# Side-chain variants of a minibinder against ubiquitin-conjugating enzyme E2 2

The target is ubiquitin-conjugating enzyme E2 2.

Target sequence: MLFCCRNAVIIGPADTPFEDGTFRLVMHFEEQYPNKPPGVKFISQMFHPNVYGTGELCLDILQNRWSPTYDVAAILTSIQSLLNDPNTSSPANVEASNLYKDNRREYTKRVRETVEKSWDD

Starting binder sequence: SREAAERRFRRLFVPLIQTHVELFRLVRGEPPRLVDVVVDGAISQMYRAAKRMRARLRRRARGWSPEAQRFAAEVLALFAEVIDFYERELA

A model of the two together, with the target as the first chain:
């Protein structure tokens, strides 16, 4: 099986701070795929509680809840769901998590800045 | 049919994204890179994103070299084609 990179674009869901963003990410498939999950990293700048400053993503199906039956579409759908519903219990980005919990207006402003950057990255 | 128009829109949108990425890499002095692009999103969202990207490109290109502006004009024409298709067939 090929171990390769696959570039993907996730369109930010309507009626969320991410609306209409064109967020680029890279999926890296190792030789053990599909028995092990691919690595996933955002290339676009992100402001989200579960995305590190490096672009690396914290999502349970890419870690301890991986299933060999998940395809690229399932992974991308799960990432979109995470954009809509952050997990603030163990954040990768504490600043984003705190704003999400405590100041949704500022959180939305920060996210909208990344949406604009996504259109020319 | 609506389904056929949606499939054609997706086929137009992918190369538009690829060409847009290639343009910005060129402007940034980054080496060209052949990439496989998979787009996940609703057709209406892709349409709105395309309009936003077109508007941003027009603004950004004003400060670019003449050669980059000529490439941007080609990419803007692609944006116009894809946007016009949606507005005629899917709106």
């Amino acid at each position: 099986m090929l171990f390769c990179c696959r570039n993907a674009v996730i369109i930010g869901p309507a009626d969320t701070p991410f609306e209409d963003g064109t967020f680029r990410l890279v999926m890296h498939f190792e030789e053990q795929y599909p028995n092990k999950p691919p690595g996933v990293k955002f290339i676009s700048q992100m402001f989200h509680p579960n995305v590190y400053g490096t672009g690396e993503l914290c999502l349970d199906i890419l870690q301890n809840r991986w299933s060999p039956t998940y395809d690229v579409a399932a992974i991308l759908t799960s990432i979109q769901s995470l954009l809509n519903d952050p997990n603030t219990s163990s954040p990768a980005n504490v600043e984003a998590s705190n704003l999400y919990k405590d100041n949704r207006r500022e959180y939305t402003k920060r996210v909208r800045e990344t949406v604009e950057k996504s259109w020319d990255d | 049919s609506r389904e056929a128009a949606e499939r054609r829109f997706r086929r137009l949108f992918v190369p538009l994204i690829q060409t847009h990425v290639e343009l910005f890499r060129l402007v940034r002095g980054e080496p060209p890179r052949l990439v496989d692009v998979v787009v996940d999103g609703a057709i209406s969202q892709m349409y709105r994103a395309a309009k936003r990207m077109r508007a941003r490109l027009r603004r950004r290109a004003r400060g670019w070299s003449p050669e980059a502006q000529r490439f941007a004009a080609e990419v803007l024409a692609l944006f116009a084609e894809v946007i016009d298709f949606y507005e005629r067939e899917l709106a």

Every structure and binding outcome described here comes from computational prediction rather than measurement.

## 1. Arg48Tyr + Met53His

The starting design is the first parent sequence. In its second helix, Arg48 forms a salt bridge with the target's Asp20, and Met53 rests against the target's Thr22 and Trp119. With Arg48Tyr + Met53His introduced, predicted affinity falls, and the parent sequence stays.

The variant has no reliable modelled placement, so its contacts are unknown. Losing the charge pair could be responsible, as could replacing a flexible, nonpolar methionine with a polar ring.

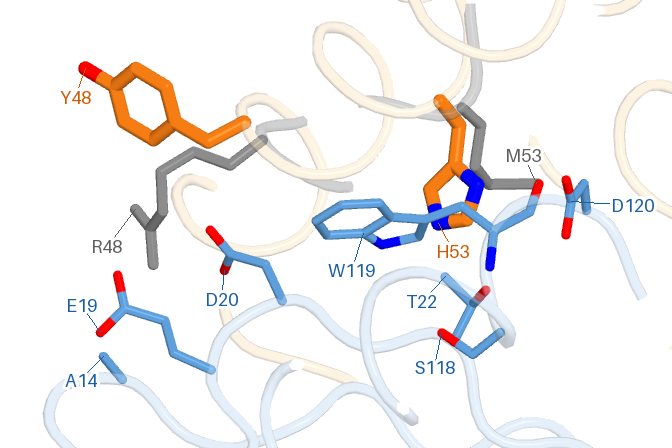
Arg48Tyr and Met53His, overlaid on the parent pose near target Asp20, Thr22 and Trp119, with old side chains gray, new ones orange and target residues blue. The close-ups each come from a single predicted structure, whose polar contacts are dashed; only those that persist from model to model count as bonds in the text.

## 2. Val38Ile + Phe79Tyr

Val38, on the binder's strand, pairs its backbone with target Asn7 and Val9 and touches target Leu76. Phe79, in the third helix, has no consistent target contact. The Val38Ile + Phe79Tyr variant is expected to bind less tightly than the parent sequence and is set aside.

No dependable complex emerges to explain this. The larger isoleucine may fit poorly beside the paired strands, or the tyrosine may disturb the binder's own fold.

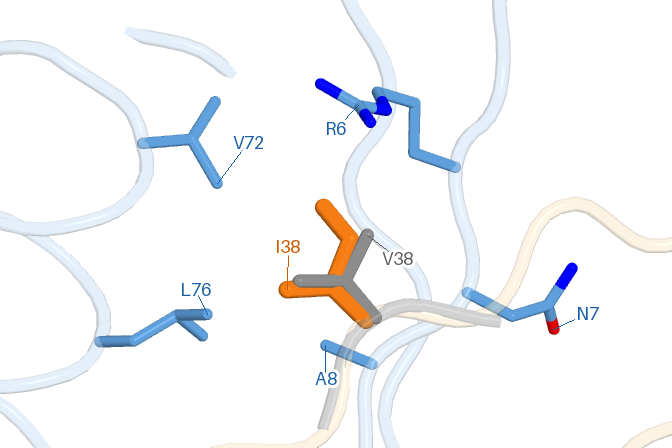
Val38Ile beside target Arg6, Asn7 and Leu76.

## 3. Arg28His + Val38Phe

Arg28, in the binder's first helix, hydrogen-bonds to the backbone of target Asp121, while Val38 lies against target Leu76. In the Arg28His + Val38Phe variant, the predicted interaction is roughly preserved, and the parent sequence is unchanged.

His28 makes no lasting contact. Phe38 reaches target Leu76 and Thr77 but loses the backbone bond to target Asn7, and binder Asp40 loses its strand pairing. New packing, including binder Ile17 against target Val9, may offset these losses.

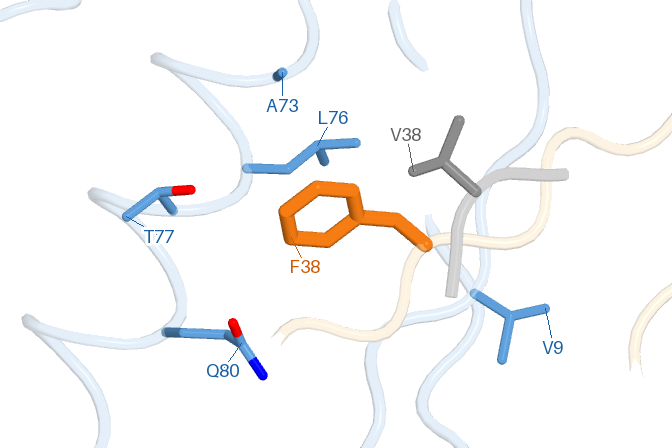
Val38Phe near target Val9, Leu76 and Thr77, with the parent binder overlaid on the new pose.

## 4. Ile17Glu + Asp36Thr

Ile17, in the binder's first helix, only grazes target Val9. Loop residue Asp36 forms a salt bridge with target Arg6 and a backbone bond with target Asn7. The Ile17Glu + Asp36Thr form is predicted to grip about as tightly as the parent sequence and is not adopted.

The binder shifts, with Thr36 pairing with target Asn7 and Val9 and touching target Leu76. Glu17 finds no stable partner, and the first helix loses contacts with target Asp120 and Asp121. The gains and losses appear to cancel.

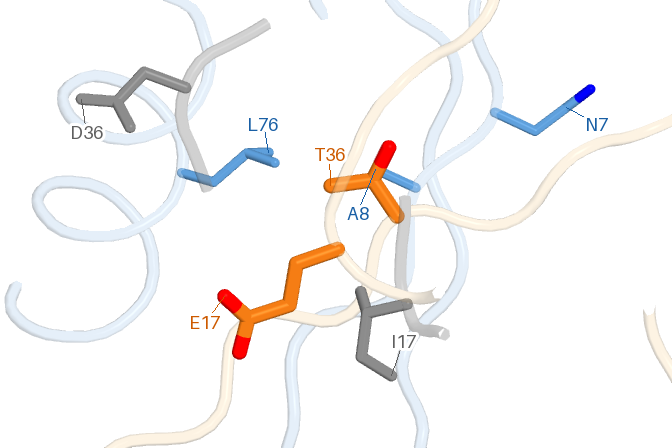
Ile17Glu and Asp36Thr with target Asn7, Ala8 and Leu76, the parent binder overlaid on the new pose.

## 5. Val39Tyr + Arg52Leu

The binder's strand residue Val39 sits against target Val9 and Ile11. Arg52, in the second helix, forms a salt bridge with target Asp20 and touches target Trp119, though it lies near the like-charged target Arg112. With Val39Tyr + Arg52Leu in place, predicted binding falls, and neither mutation is kept.

The binding geometry is uncertain. Leucine would relieve the repulsion but sacrifice the salt bridge, and tyrosine may be too large for the valine's site.

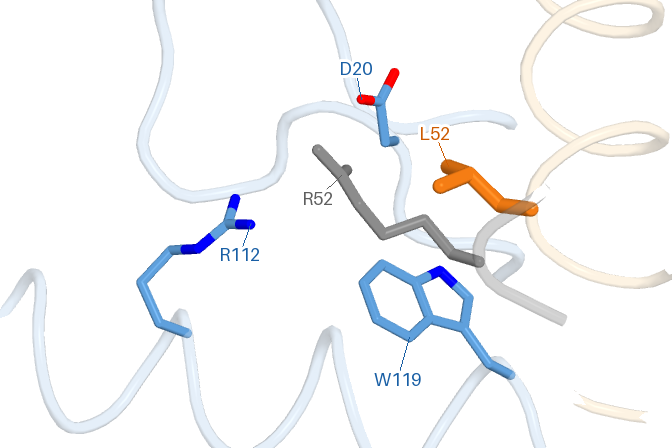
Arg52Leu among target Asp20, Arg112 and Trp119.

## 6. Val38Tyr + Gln45Phe

Binder Val38 touches target Leu76. Gln45, in the second helix, lies against target Ile11 and Pro13 and hydrogen-bonds to the backbone of target Gly12. With Val38Tyr + Gln45Phe introduced, computed affinity drops sharply, and the parent sequence stands.

The variant cannot be placed with confidence. Since phenylalanine is tolerated at position 38 in variant 3, bulk there is an incomplete explanation. The tyrosine hydroxyl or the nonpolar ring at position 45 may be the problem.

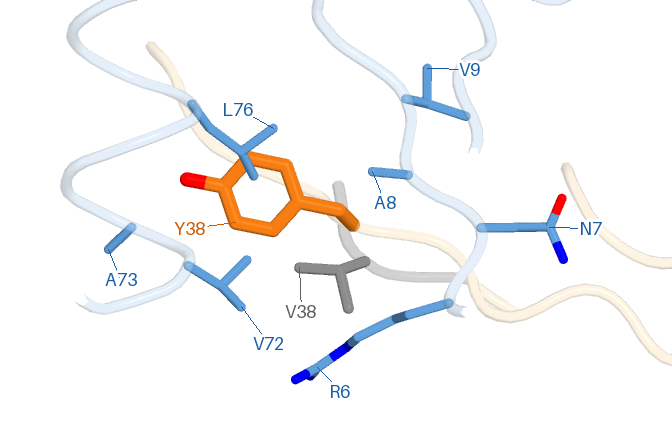
Val38Tyr overlaid on the parent pose, near target Asn7, Val9 and Leu76.

## 7. Arg33Glu + Gly41Phe

Both binder positions lie in loops, where Arg33 brushes target Cys5 and Gly41 lightly contacts target Ile11 and Gln80. The Arg33Glu + Gly41Phe variant is predicted to bind less tightly than the parent sequence and is dropped.

Its contacts cannot be assigned reliably. Glycine just after the strand may permit a turn or close approach that phenylalanine obstructs, although the charge reversal at position 33 could also contribute.

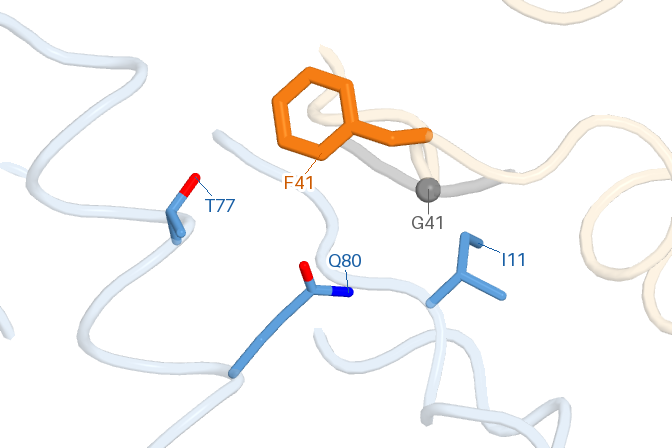
Gly41Phe overlaid on the parent pose, near target Ile11, Thr77 and Gln80.

## 8. Val37Gln + Arg48Phe

Val37, just before the binder's strand, makes marginal contact with target Asn7 and Val9, while Arg48 pairs with target Asp20. In the Val37Gln + Arg48Phe variant, the modelled interaction is weakened, so the parent sequence remains.

No well-defined pose results. As in variant 1, an aromatic ring replaces the positive charge at position 48, which suggests that the charge matters. Neither variant tests that mutation alone.

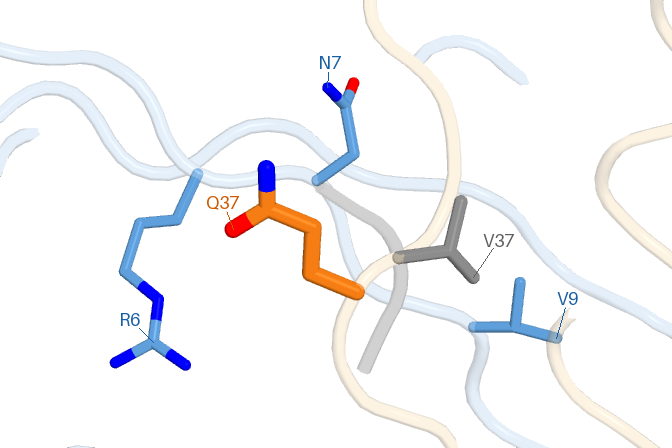
Val37Gln beside target Arg6, Asn7 and Val9.

## 9. Val21His + Phe24Gln

In the binder's first helix, Val21 scarcely reaches target Arg24, and Phe24 leans on target Asp120. The Val21His + Phe24Gln form is predicted to grip the target far more tightly and becomes the parent sequence.

His21 lies against target Arg24 and Asp121 and hydrogen-bonds to the latter's backbone. Gln24 contacts target Asp120 and Asp121. Polar side chains probably suit this charged patch better than hydrophobic ones, though the credit cannot be divided. Elsewhere, binder Phe13 gains contact with target Ile11 and binder Val37 with target Asn7 and Ala8, while binder Asp36 loses its salt bridge and backbone bond.

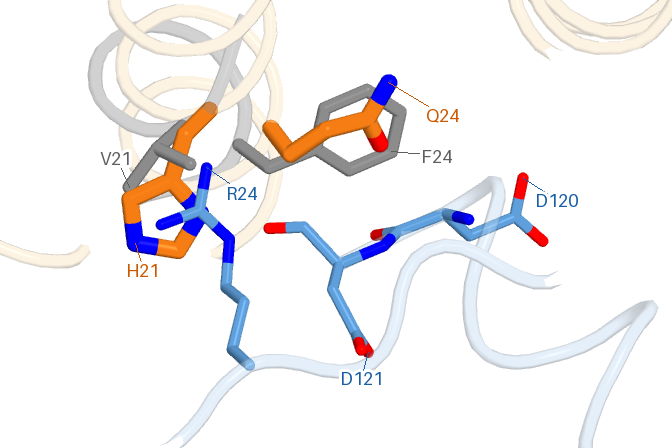
Val21His and Phe24Gln with target Arg24, Asp120 and Asp121.

## 10. His20Met + Asp40Asn

His20, in the binder's first helix, only skims target Trp119. Strand residue Asp40 pairs with the backbone of target Val9 and Ile11, touches target Leu76 and hydrogen-bonds to target Gln80. With His20Met + Asp40Asn in place, computed binding falls, and the pair is discarded.

Met20 remains peripheral. Asn40 keeps the strand pairing but lacks the bond to target Gln80. Target Asp120 gains a hydrogen bond from binder Gln24 while losing one from binder Arg28 and packing from binder Arg60. These losses may together explain the decline.

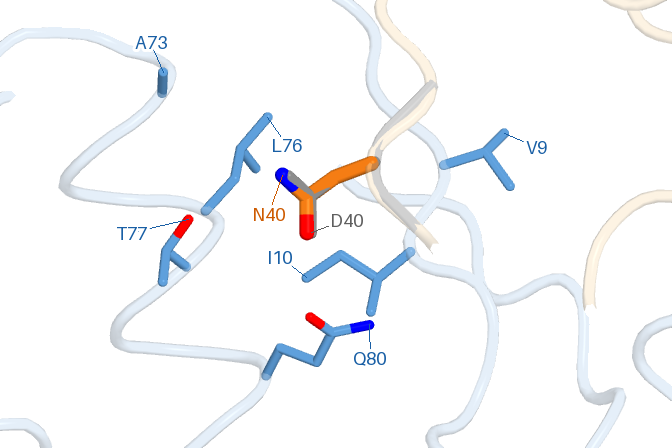
Asp40Asn near target Val9, Leu76 and Gln80.

## 11. His21Leu + Gln45Thr

Binder His21 bonds to the backbone of target Asp121. In the current parent sequence, Gln45 touches target Ala14 and hydrogen-bonds to target Asp20. With His21Leu + Gln45Thr introduced, predicted affinity falls steeply, and neither mutation is carried forward.

Leu21 still touches target Arg24 and Thr45 still touches target Ala14, but both hydrogen bonds disappear, as does the one from binder Arg28 to target Asp120. Together with variant 9, this suggests that position 21 contributes more than packing.

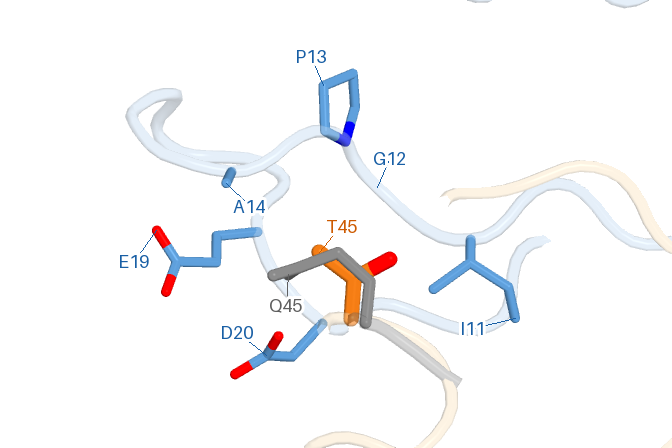
Gln45Thr near target Gly12, Ala14 and Asp20.

## 12. Val39Phe + Ala49His

Binder Val39 contacts target Ile11, and Ala49, in the second helix, sits against target Asp20. The Val39Phe + Ala49His variant is expected to bind much less tightly than the parent sequence, which is retained.

Phe39 and His49 both touch target Ile11, and His49 hydrogen-bonds to target Asp20. However, the binder shifts: its Asp36 regains target Arg6 and Asn7, while its Gln24 and Arg28 lose their hold on the target's Asp120 and Asp121 patch. The larger side chains plausibly push the binder out of position, at a cost the new bonds cannot repay.

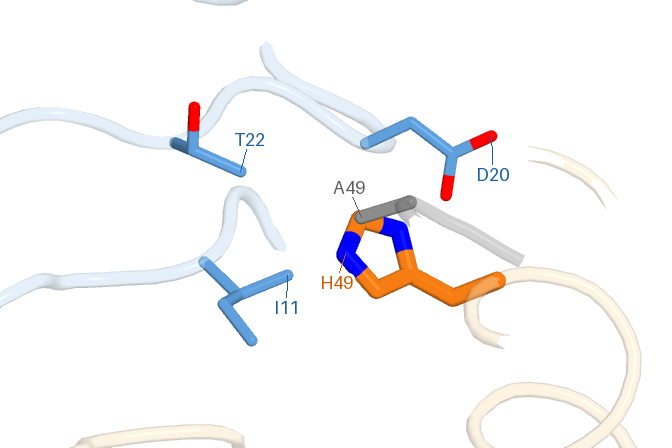
Ala49His beside target Ile11, Asp20 and Thr22.

## 13. Val37Asn + Gly41Trp

These positions flank the binder's strand. Val37 now rests against target Asn7, Ala8 and Val9, and Gly41 is just within reach of target Ile11 and Gln80. In the Val37Asn + Gly41Trp variant, the predicted interaction is greatly weakened, and the parent sequence stays.

There is no trustworthy pose to inspect. The result echoes variants 7 and 8, suggesting that a large ring at position 41, a polar amide at position 37, or both are unfavorable.

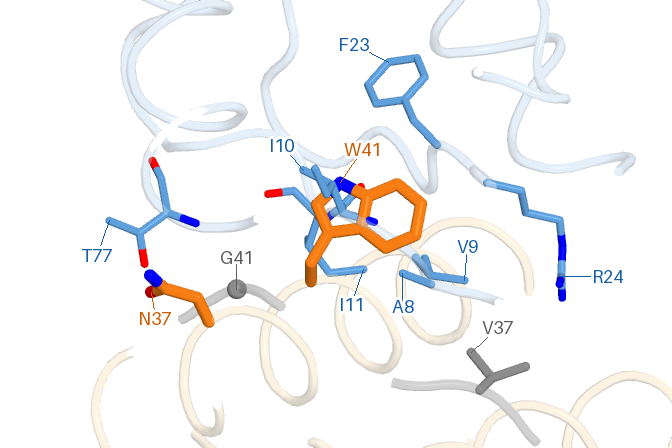
Val37Asn and Gly41Trp overlaid on the parent pose, near target Ala8, Val9, Ile11 and Thr77.

## 14. Val38Thr + Asp40His

Binder Val38 and Asp40 both pair with the target's strand and touch its Leu76, and Asp40 also bonds to target Gln80. The Val38Thr + Asp40His form grips more tightly in the predictions and becomes the parent sequence.

The backbone pairing survives. Thr38 trades its contact with target Leu76 for a hydrogen bond to target Arg6. His40 lies against target Leu76 and Thr77, bonding to Thr77 instead of Gln80. Fitting polar contacts onto an intact strand probably explains the gain, though either mutation could dominate.

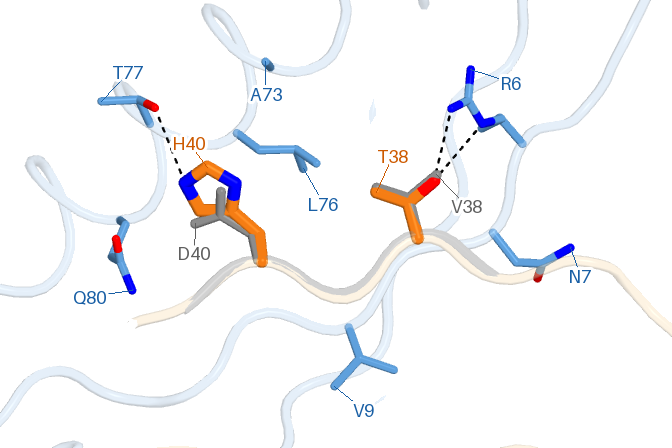
Val38Thr and Asp40His with target Arg6, Leu76, Thr77 and Gln80.

## 15. His40Ser + Gln45Asp

Binder His40 hydrogen-bonds to target Thr77, and Gln45 to target Asp20 and the backbone of target Gly12. With His40Ser + Gln45Asp in place, predicted binding stays about level, and the parent sequence is kept.

Ser40 preserves the strand pairing and bonds to target Gln80, while Asp45 touches target Pro13 and bonds to the backbone of target Ala14. These substitute bonds seem sufficient, even though binder Met46 loses contact with target Ile11 and binder Arg48 loses a salt bridge with target Glu19.

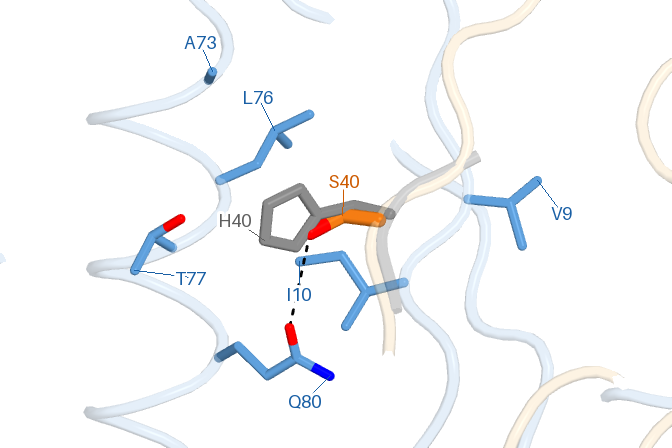
His40Ser near target Leu76, Thr77 and Gln80.

## 16. Gln45His + Met53Asn

In the binder's second helix, Gln45 bonds to target Gly12 and Asp20, and Met53 spans target Thr22 and Trp119. With Gln45His + Met53Asn introduced, modelled affinity falls substantially, and both mutations are left behind.

His45 bonds to the backbone of target Ala14, much as the tolerated Asp45 does. Asn53 touches and hydrogen-bonds to target Trp119 but no longer reaches target Thr22, and binder Thr38 loses its bond to target Arg6. The missing methionine packing is a likely cause, although it is not isolated.

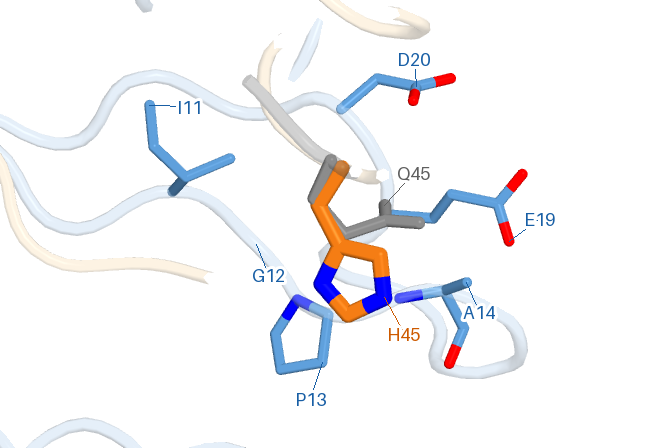
Gln45His near target Gly12, Pro13, Ala14 and Asp20.

## 17. Arg48Lys + Arg56Met

Binder Arg48 forms salt bridges with target Glu19 and Asp20. Further along the same helix, Arg56 touches target Trp119 and pairs with target Asp120. The Arg48Lys + Arg56Met variant is expected to bind about as well as the parent sequence and does not replace it.

Lys48 keeps both salt bridges, suggesting that either positive side chain serves. Met56 stays against target Trp119 but gives up target Asp120, so that salt bridge appears dispensable here.

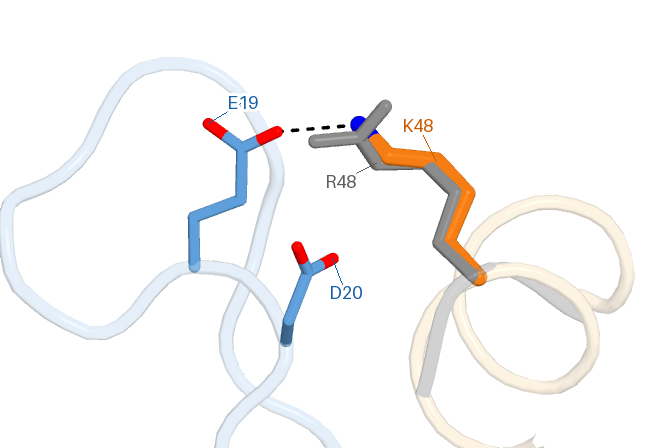
Arg48Lys beside target Glu19 and Asp20.

## The best design and what the target favors

Variant 14 ranks highest. It carries Val21His + Phe24Gln + Val38Thr + Asp40His, has a confidently modelled interface, and is predicted to bind far better than the starting design.

Final binder sequence: SREAAERRFRRLFVPLIQTHHELQRLVRGEPPRLVDVTVHGAISQMYRAAKRMRARLRRRARGWSPEAQRFAAEVLALFAEVIDFYERELA

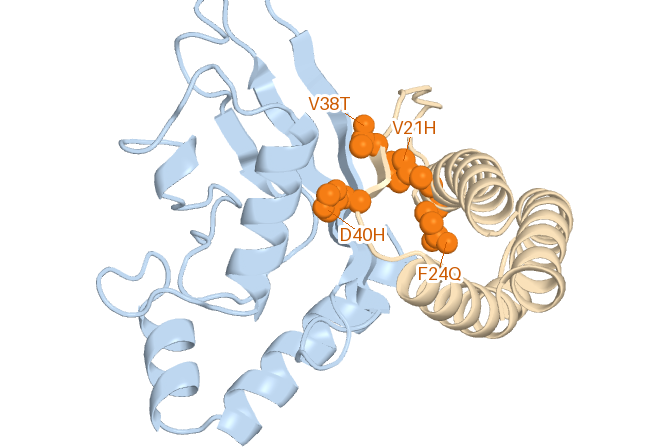
The whole final complex, with the target pale blue, the binder pale orange and side chains that differ from the start as orange spheres.

The predictions favor a binder strand whose positions 38 and 40 pair with the backbone of target Asn7, Val9 and Ile11. Their side chains do best as hydrogen-bonding groups: threonine at 38, and histidine or serine at 40. Around them, the favored residues are valine at 37 and 39 and glycine at 41.

On the binder's first helix, the predictions favor polar His21 and Gln24 facing target Arg24, Asp120 and Asp121. On the second, they favor glutamine or aspartate at 45, a positive charge at 48 and 52 near target Asp20, a small residue at 49, and methionine at 53 against target Thr22 and Trp119. Position 56 accepts arginine or methionine.

Weaker predicted binding accompanies aromatic rings at binder positions 39, 41, 45, 48 and 49, amides at 37, polar replacements at 53, and leucine at 21 or 52. These are the substitutions to avoid, with the caution that each appears only alongside a second mutation.